Target, a DUF6916 domain-containing protein from an unclassified Solimonas: MMTFETFDSLLSQPFELESAEGYRLPLQLAECQRACAGGPPGGFSLIFETDVQPHWPQGTYWLHHPALTPEILFVVPIGPPPASGLMRYQIVFG

Starting binder, an antibody Fv: VH: DVQLQESGPSLVKPSQTLSLTCSVTGDVDDFGLWSWIRKFPGNRLEYMGYVNSAGDTYYNPSLKSRISITRDTSKNQYYLDLNSVTTEDTATYYCANLLTGYWGQGTLVTVSA VL: DIVLTQSPATLSVTPGNSVSLSCRASQSVYTSLHWYQQKSHESPRLLIKAASRLMSGIPSRFSGSGSGTDFTLSINSVETEDFGMYFCQQGQGQPYTFGGGTKLEIK

The predicted pose of the binder on its target:
Amino acid sequence: MMTFETFDSLLSQPFELESAEGYRLPLQLAECQRACAGGPPGGFSLIFETDVQPHWPQGTYWLHHPALTPEILFVVPIGPPPASGLMRYQIVFG
Amino acid sequence: DVQLQESGPSLVKPSQTLSLTCSVTGDVDDFGLWSWIRKFPGNRLEYMGYVNSAGDTYYNPSLKSRISITRDTSKNQYYLDLNSVTTEDTATYYCANLLTGYWGQGTLVTVSA
Amino acid sequence: DIVLTQSPATLSVTPGNSVSLSCRASQSVYTSLHWYQQKSHESPRLLIKAASRLMSGIPSRFSGSGSGTDFTLSINSVETEDFGMYFCQQGQGQPYTFGGGTKLEIK
């Protein structure tokens, strides 16, 4: 269900993360990348972006989209947010 | 690959229910927002709604309680029912999965006395 | 509803020349803006998804750009097979909406 091809079809789509407390963070799927050389076969990563503040810490969150069954995934904020840019979050599979 | 095909009547009388079927064939998985879109005379497109793999639905508020979208996963089919039609519902109706870009060929439905 | 305004309504071009089609959204759709081509008596054909991602099988003379509210579809060196209707569609918010279209016709 959670395959590269599925998320490639969802590029640019709005998603939400859900915390254990039930808070929701809206974000958009910005990038899907297959694993680089040296990684496991079939691995891939996703980059999500949002203009919503404050940013959420690294942790496990539910990932929601109306075309998917929700799943709990490990989410990592990457890089410092730009002064006027979008906050980015990474999820790695495999 | 995946193919979608609309079927149903091409002529419906005012006040009746318009019922269409979308048949999905090929390498079908249960992924997408299984949608109905219609194109009016004059090339205006309107998104009508979807059903998802869990059976949840979304309906365009412009259609309110007139619309119902349902699915039969055992037949790889999903359906449109549009109640109480008027001549303003005359359009070409498409089924589509907008997430994957697959569209049916469309079926012209005329609403006329 | 998010309104998509396409311009021009009609674009006449001699084959071999390049054109740009505009789509403007009434509010930000980020990059959730897609371009379709529709020829007479055919279903819409997805050309560009997510503002700039060229779909498999679409000629490289097509390209898309933009984010937020202003988007452009470009066709470099128009060919006779390119004439027809072009629609933008936003996938950011329900209901999804389409632009009114641009008719590309031979000059």
């Amino acid at each position: 269900m959670m395959t590269f091809e599925t998320f490639d079809s969802l590029l640019s789509q709005p998603f939400e993360l859900e915390s254990a407390e039930g808070y929701r963070l809206p974000l958009q799927l910005a990038e899907c990348q297959r694993a680089c050389a040296g990684g496991p076969p079939g691995g891939f990563s996703l980059i999500f972006e949002t203009d919503v503040q404050p940013h959420w810490p690294q942790g496990t969150y539910w990932l929601h989209h109306p075309a998917l069954t929700p799943e709990i995934l490990f989410v990592v904020p990457i890089g410092p947010p730009p002064a006027s840019g979008l906050m980015r979050y990474q999820i790695v599979f495999g | 690959d995946v193919q979608l095909q609309e079927s149903g009547p091409s002529l419906v009388k005012p006040s009746q229910t318009l019922s269409l079927t979308c048949s999905v064939t090929g390498d079908v998985d249960d992924f997408g927002l299984w949608s109905w879109i219609r194109k009016f005379p004059g090339n205006r497109l309107e998104y009508m709604g979807y059903v998802n793999s869990a059976g949840d639905t979304y309906y365009n508020p412009s259609l309110k309680s007139r619309i119902s979208i349902t699915r039969d996963t055992s037949k790889n089919q999903y359906y449109l029912d549009l109640n109480s039609v008027t001549t303003e519902d005359t359009a070409t109706y498409y089924c589509a999965n907008l997430l994957t870009g697959y569209w049916g060929q469309g079926t012209l439905v005329t609403v006329s006395a | 509803d998010i309104v998509l305004t396409q311009s021009p309504a009609t674009l006449s071009v001699t084959p071999g020349n390049s054109v740009s089609l505009s789509c403007r959204a009434s509010q930000s759709v980020y990059t959730s803006l897609h371009w379709y081509q529709q020829k007479s008596h055919e279903s819409p054909r997805l050309l560009i998804k997510a503002a700039s991602r060229l779909m498999s099988g679409i000629p490289s003379r097509f390209s898309g750009s933009g984010s937020g509210t202003d988007f452009t579809l470009s066709i470099n060196s128009v060919e006779t097979e390119d004439f027809g209707m072009y629609f933008c569609q936003q996938g950011q918010g329900q209901p999804y909406t389409f632009g009114g279209g641009t008719k590309l016709e031979i000059k």

The site comprised two main stretches of the target, Thr6 to Pro14, where a helix ran into a strand, and the His65 to Thr69 loop, along with Gln28. Binder residues are labelled heavy or light and numbered sequentially along each chain. All structures and binding outcomes here were computed rather than measured.

In the starting model, heavy Phe31 lay against target Thr6, Ser9, Leu10 and Ala67, and heavy Leu99 against Leu10 and Gln13. Heavy Leu33 and Asn52 held the target loop, the latter by a hydrogen bond to the Pro66 backbone. Light Lys49 and Arg53 engaged target Asp8, while light Ala50, Ser32 and Tyr30 met target Leu11, Ser12 and the Gln28 and Asp51 pair, respectively.

The first design carried heavy L33F. Relative to the start, its predicted affinity was greatly lowered. Leucine at this CDR-H1 position had fitted against target Pro66 and Ala67, whereas phenylalanine gave no reliable model of the complex. Both are hydrophobic, so the likely problem was a rigid ring too large for the space beside the loop.

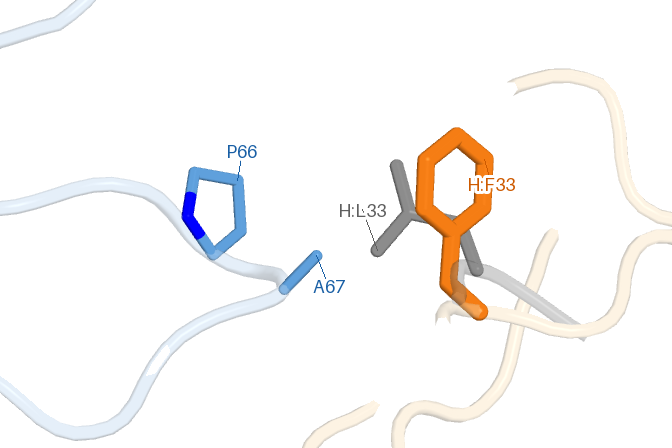
Heavy L33F overlaid on the earlier pose, with the old side chain gray, the new one orange, and target Pro66 and Ala67 blue. Each close-up shows one of several predicted models, with close polar atoms joined by dashes; the discussion ignores those that don't recur across predictions.

Introducing light Y30Q/A50L sharply lowered predicted binding. Light Tyr30, in CDR-L1, had touched target Gln28 and hydrogen-bonded to Asp51, and light Ala50, in CDR-L2, had rested on target Leu11. The variant could not be placed with confidence. Losing the aromatic ring or crowding target Leu11 could each have been responsible.

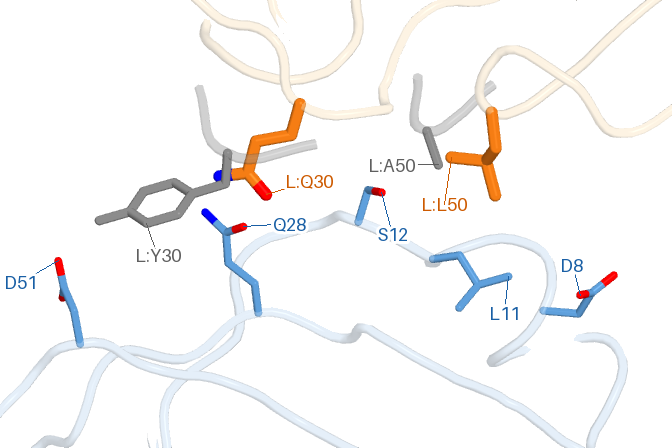
Light Y30Q/A50L with target Asp8, Leu11, Ser12, Gln28 and Asp51.

The heavy G32T/light Y30F variant was expected to bind about as tightly as the start. Heavy Thr32, like the glycine, only grazed target Ala67. Light Phe30 lacked the hydroxyl that had bonded to target Asp51, but its ring still met Gln28 and Asp51 and also reached Leu86. Meanwhile, heavy Phe31 lost contact with target Leu10 and Ala67. Gains and losses may have cancelled, and neither substitution was kept.

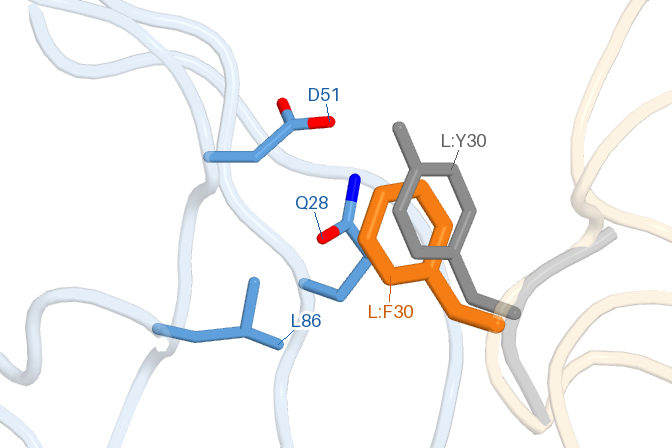
Light Y30F beside target Gln28, Asp51 and Leu86.

Summed up briefly, the prediction for heavy L33Y was far worse. Where leucine had nestled against target Pro66 and Ala67, tyrosine left the binding geometry unresolved. Adding a hydroxyl had not rescued the ring, which supported the inference that this position had little room for an aromatic.

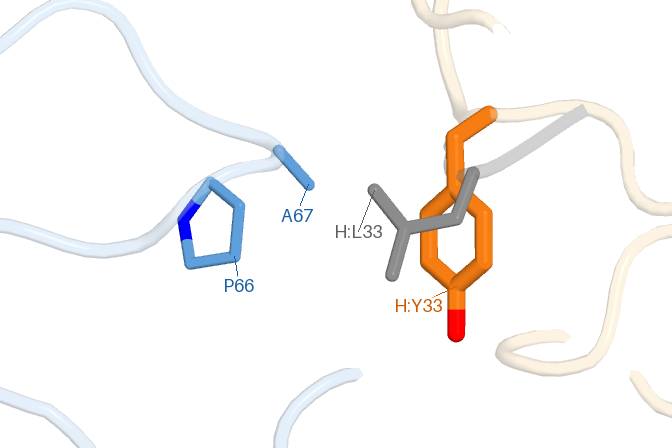
Heavy L33Y superimposed on the earlier pose, next to target Pro66 and Ala67.

Next came heavy L99F/light S32T. Relative to the start, still the best design so far, computed affinity fell steeply. Heavy Leu99, in CDR-H3, had covered target Leu10 and Gln13, and light Ser32, in CDR-L1, had sat against target Ser12. Both substitutions added bulk at existing contacts, but no trustworthy complex emerged, and the effects of the ring and the extra methyl group could not be separated.

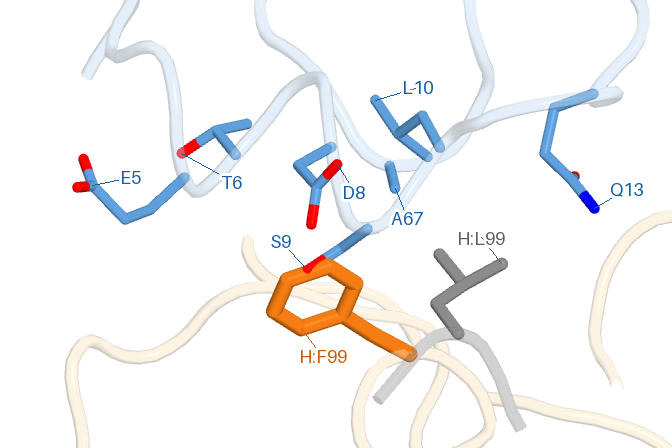
Heavy L99F overlaid on the earlier pose, among target residues including Ser9, Leu10, Gln13 and Ala67.

Introducing light G91L raised predicted binding. Glycine at this CDR-L3 position had only skirted target Gln13 and Pro14, while leucine hydrogen-bonded to Gln13 through its own backbone. Light Ser32 also gained a hydrogen bond to target Gln13, and light Gln92 settled on target Pro14 and bonded to Gln28, although light Tyr30 let go of target Asp51. Since the gains involved the backbone and other residues, leucine probably acted by steadying a flexible loop in a useful shape. This became the best design so far, and Leu91 was carried forward.

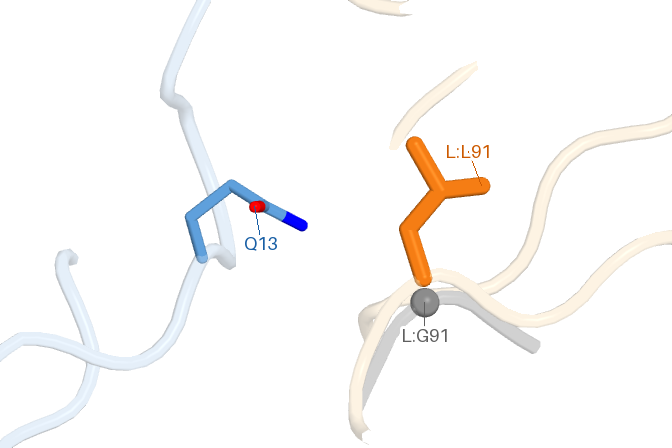
Light G91L beside target Gln13.

Compared with that design, the light T31G variant was expected to bind more weakly. Neither residue did more than brush target Ser12, but the surroundings changed. Light Ser32 lost its contact with target Ser12, and both light Ser32 and Leu91 lost their hydrogen bonds to target Gln13, the leucine leaning on it instead. Glycine may have loosened CDR-L1 enough to disturb these bonds.

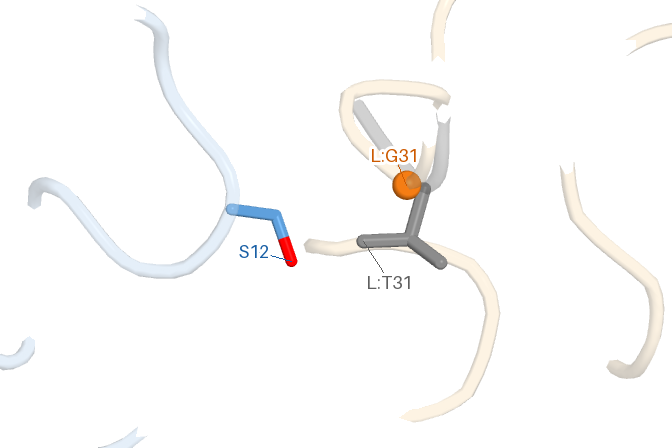
Light T31G near target Ser12.

In short, light Y30H/A50K was predicted to be much worse. Light His30 still met target Gln28, and light Lys50 still met target Leu11, but the framework residue light Lys49 lost both its salt bridge with target Asp8 and its hydrogen bond to that residue's backbone. A second long, positive side chain next door may have displaced it, though the histidine could also have contributed.

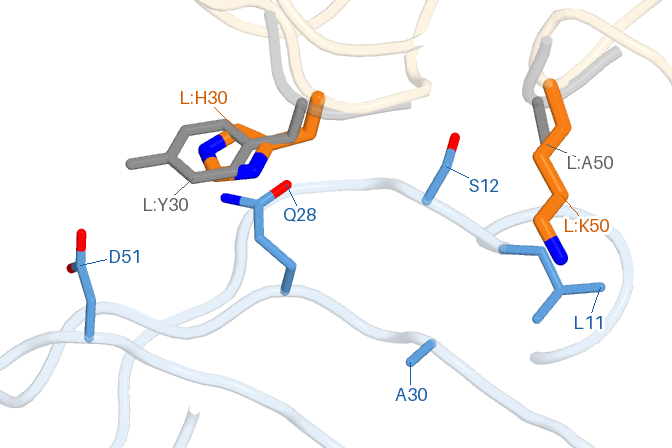
Light Y30H/A50K with target Leu11, Ser12, Gln28, Ala30 and Asp51.

The next design was heavy L99D. Relative to the best design so far, modelled affinity was greatly reduced. Aspartate kept the contact with target Leu10 and added a hydrogen bond to Gln13, and the light Thr31 backbone bonded to target Ser12. However, light Ser32 and Leu91 lost their bonds to target Gln13, and heavy Phe31 left target Ala67. Burying a charge beside a leucine was probably costly, and the carboxylate may have drawn target Gln13 away from the light chain.

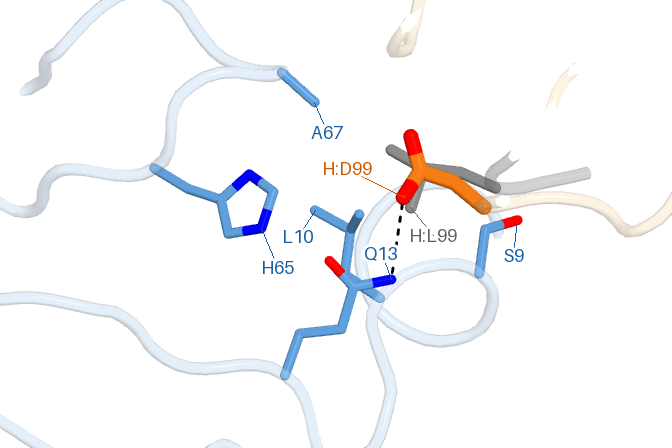
Heavy L99D among target Ser9, Leu10, Gln13, His65 and Ala67.

Introducing heavy Y50D lowered predicted binding. The CDR-H2 tyrosine had just reached target Pro66, whereas aspartate made no lasting contact. Heavy Phe31 lost target Ala67, and light Ser32 exchanged its packing on target Ser12 and its bond to Gln13 for a bond to the Ser12 backbone. The ring may have supported the surrounding binder surface in a way that a short, charged side chain could not.

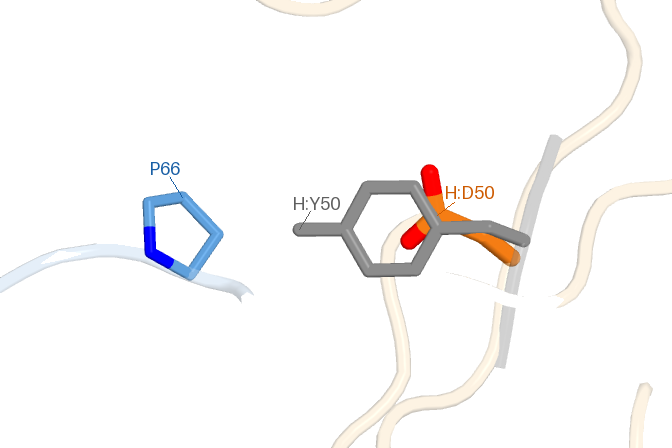
Heavy Y50D with target Pro66.

The heavy Y50W variant was expected to bind about as tightly as the best design so far. Tryptophan turned tyrosine's glancing touch on target Pro66 into real packing, as aromatic rings often do with proline. That brought no clear benefit, suggesting that either ring was sufficient, and tyrosine stayed.

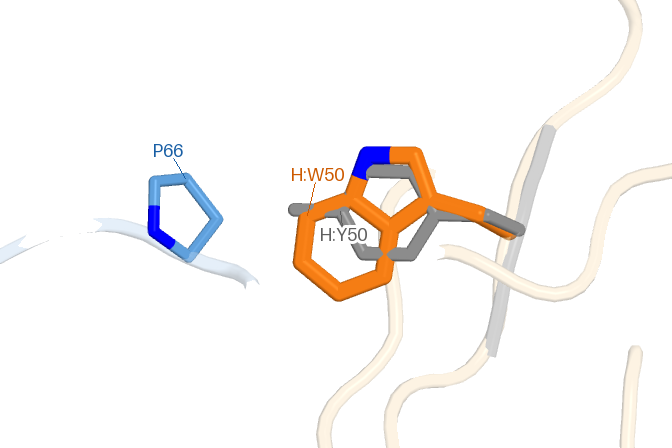
Heavy Y50W with target Pro66.

In a word, the prediction for light L91I was worse. Isoleucine kept the backbone hydrogen bond to target Gln13 and added packing against it, while light Ser32 swapped its packing on target Ser12 for a bond to that residue's backbone. These contacts did not explain the decline. Branching next to the main chain may have suited the loop less well.

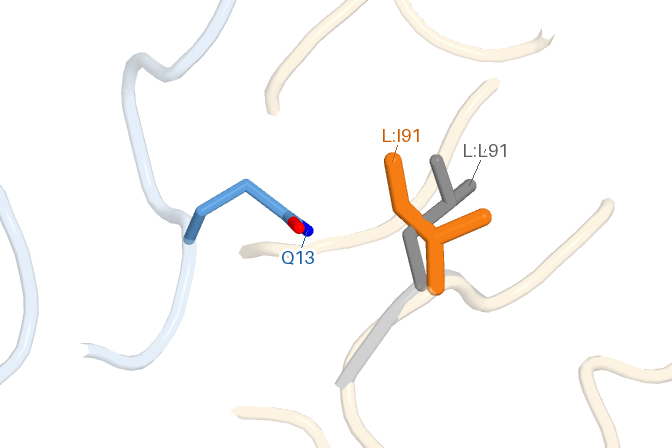
Light L91I beside target Gln13.

Heavy Y50R/L99A followed. Relative to the best design so far, its predicted affinity dropped markedly, and no dependable pose was found. Arginine replaced the ring near target Pro66 with a flexible, charged group, and alanine removed most of the side chain that had covered target Leu10. Either loss of nonpolar surface might have mattered.

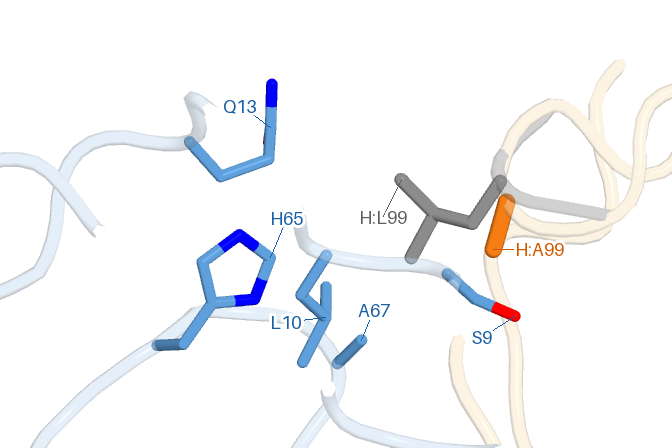
Heavy L99A overlaid on the earlier pose, with target Ser9, Leu10, Gln13, His65 and Ala67.

Introducing heavy L99F/light T31K raised predicted binding. In the best design so far, heavy Leu99 had rested only on target Leu10. Phenylalanine spread across target Ser9, Leu10, Gln13, His65 and Ala67, its broad ring bridging both stretches of the site. Light Lys31 bonded through its backbone to target Ser12, which threonine had hardly reached. Light Ser32 gave up its packing on target Ser12 and its bond to Gln13, and instead hydrogen-bonded to the Ser12 side chain and backbone.

Both substitutions were carried forward, and neither could be credited alone. Heavy L99F had fared badly earlier alongside light S32T, so that result may have reflected the threonine, or the absence of light Leu91 or Lys31.

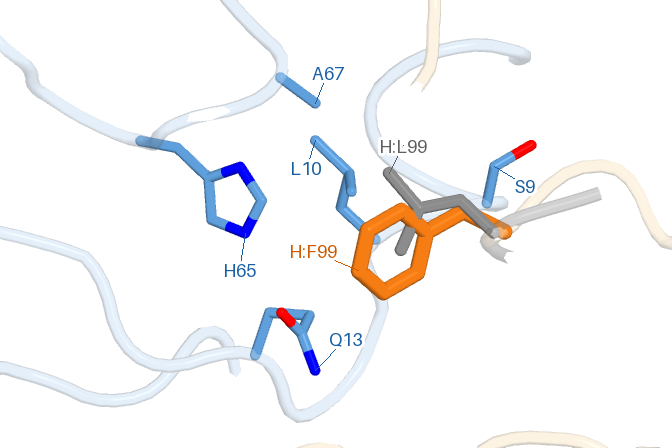
Heavy L99F among target Ser9, Leu10, Gln13, His65 and Ala67.

Against this new baseline, the light A50W/Q92M variant was expected to bind far more weakly. Light Ala50 had lain on target Leu11 and light Gln92 on target Pro14, but the new contacts were too uncertain to read. Each enlargement of light Ala50 had now accompanied a large predicted loss. That suggested a tight space, although a second substitution was always present.

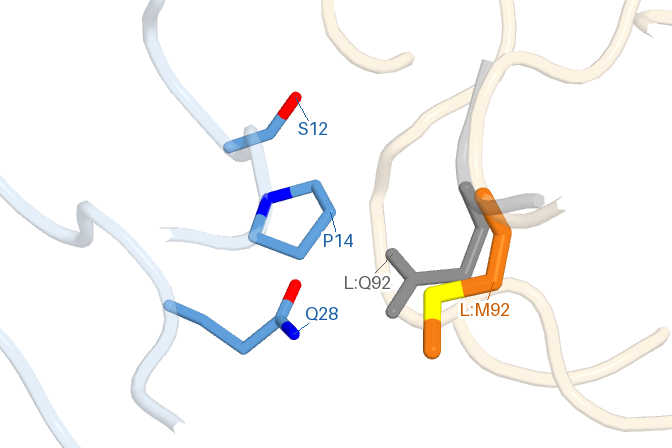
Light Q92M superimposed on the earlier pose, near target Ser12, Pro14 and Gln28.

The one-word summary of the prediction for light L91F was worse. Phenylalanine made the same backbone hydrogen bond to target Gln13 as leucine, so the contacts offered no explanation. Taken with the glycine and isoleucine results, this suggested that leucine's particular shape mattered more than bulk or hydrophobicity alone.

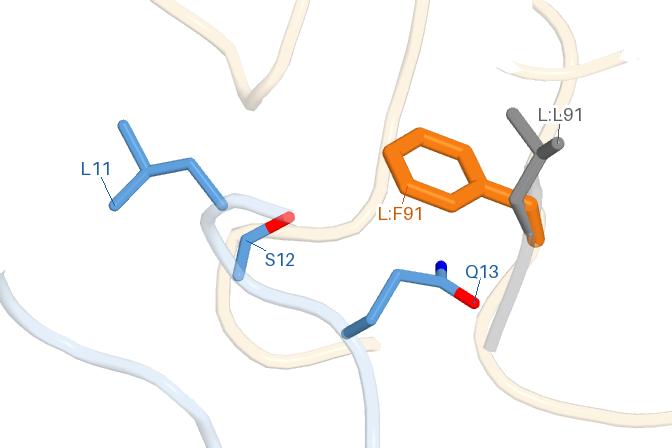
Light L91F with target Leu11, Ser12 and Gln13.

The best design overall combined heavy L99F with light T31K/G91L. It was predicted to bind far better than the start, and its interface was modelled with confidence.

Final sequence: VH: DVQLQESGPSLVKPSQTLSLTCSVTGDVDDFGLWSWIRKFPGNRLEYMGYVNSAGDTYYNPSLKSRISITRDTSKNQYYLDLNSVTTEDTATYYCANLFTGYWGQGTLVTVSA VL: DIVLTQSPATLSVTPGNSVSLSCRASQSVYKSLHWYQQKSHESPRLLIKAASRLMSGIPSRFSGSGSGTDFTLSINSVETEDFGMYFCQQLQGQPYTFGGGTKLEIK

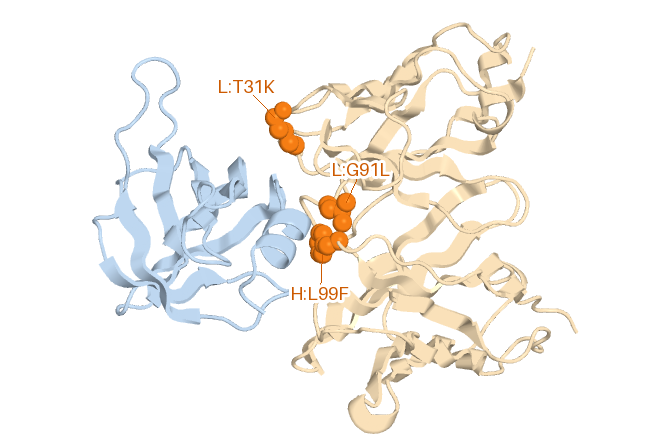
The whole final complex, with the target pale blue, the binder pale orange and the side chains changed from the start as orange spheres.

Overall, the predictions favored a hydrophobic heavy-chain surface over target Leu10, Pro66 and Ala67. It was built from aromatic heavy Phe31 and Phe99 and the smaller heavy Leu33, with heavy Asn52 bonding to the target loop's backbone and an aromatic at heavy 50. On the light chain they favored a more polar surface: positive Lys49 and Arg53 at target Asp8, the light Lys31 backbone and Ser32 at target Ser12, and light Leu91 presenting its backbone to target Gln13. Light Ala50, Gln92 and Tyr30 completed the fit against target Leu11, Pro14 and Gln28, respectively.

The predictions disfavored aromatics at heavy 33, aspartate at heavy 50 or 99, glycine at light 31, and glycine, isoleucine or phenylalanine in place of light Leu91. Less certainly, they disfavored larger residues at light 50. An added contact did not by itself improve predicted binding, and substitutions were best judged together with their effects on the rest of the interface.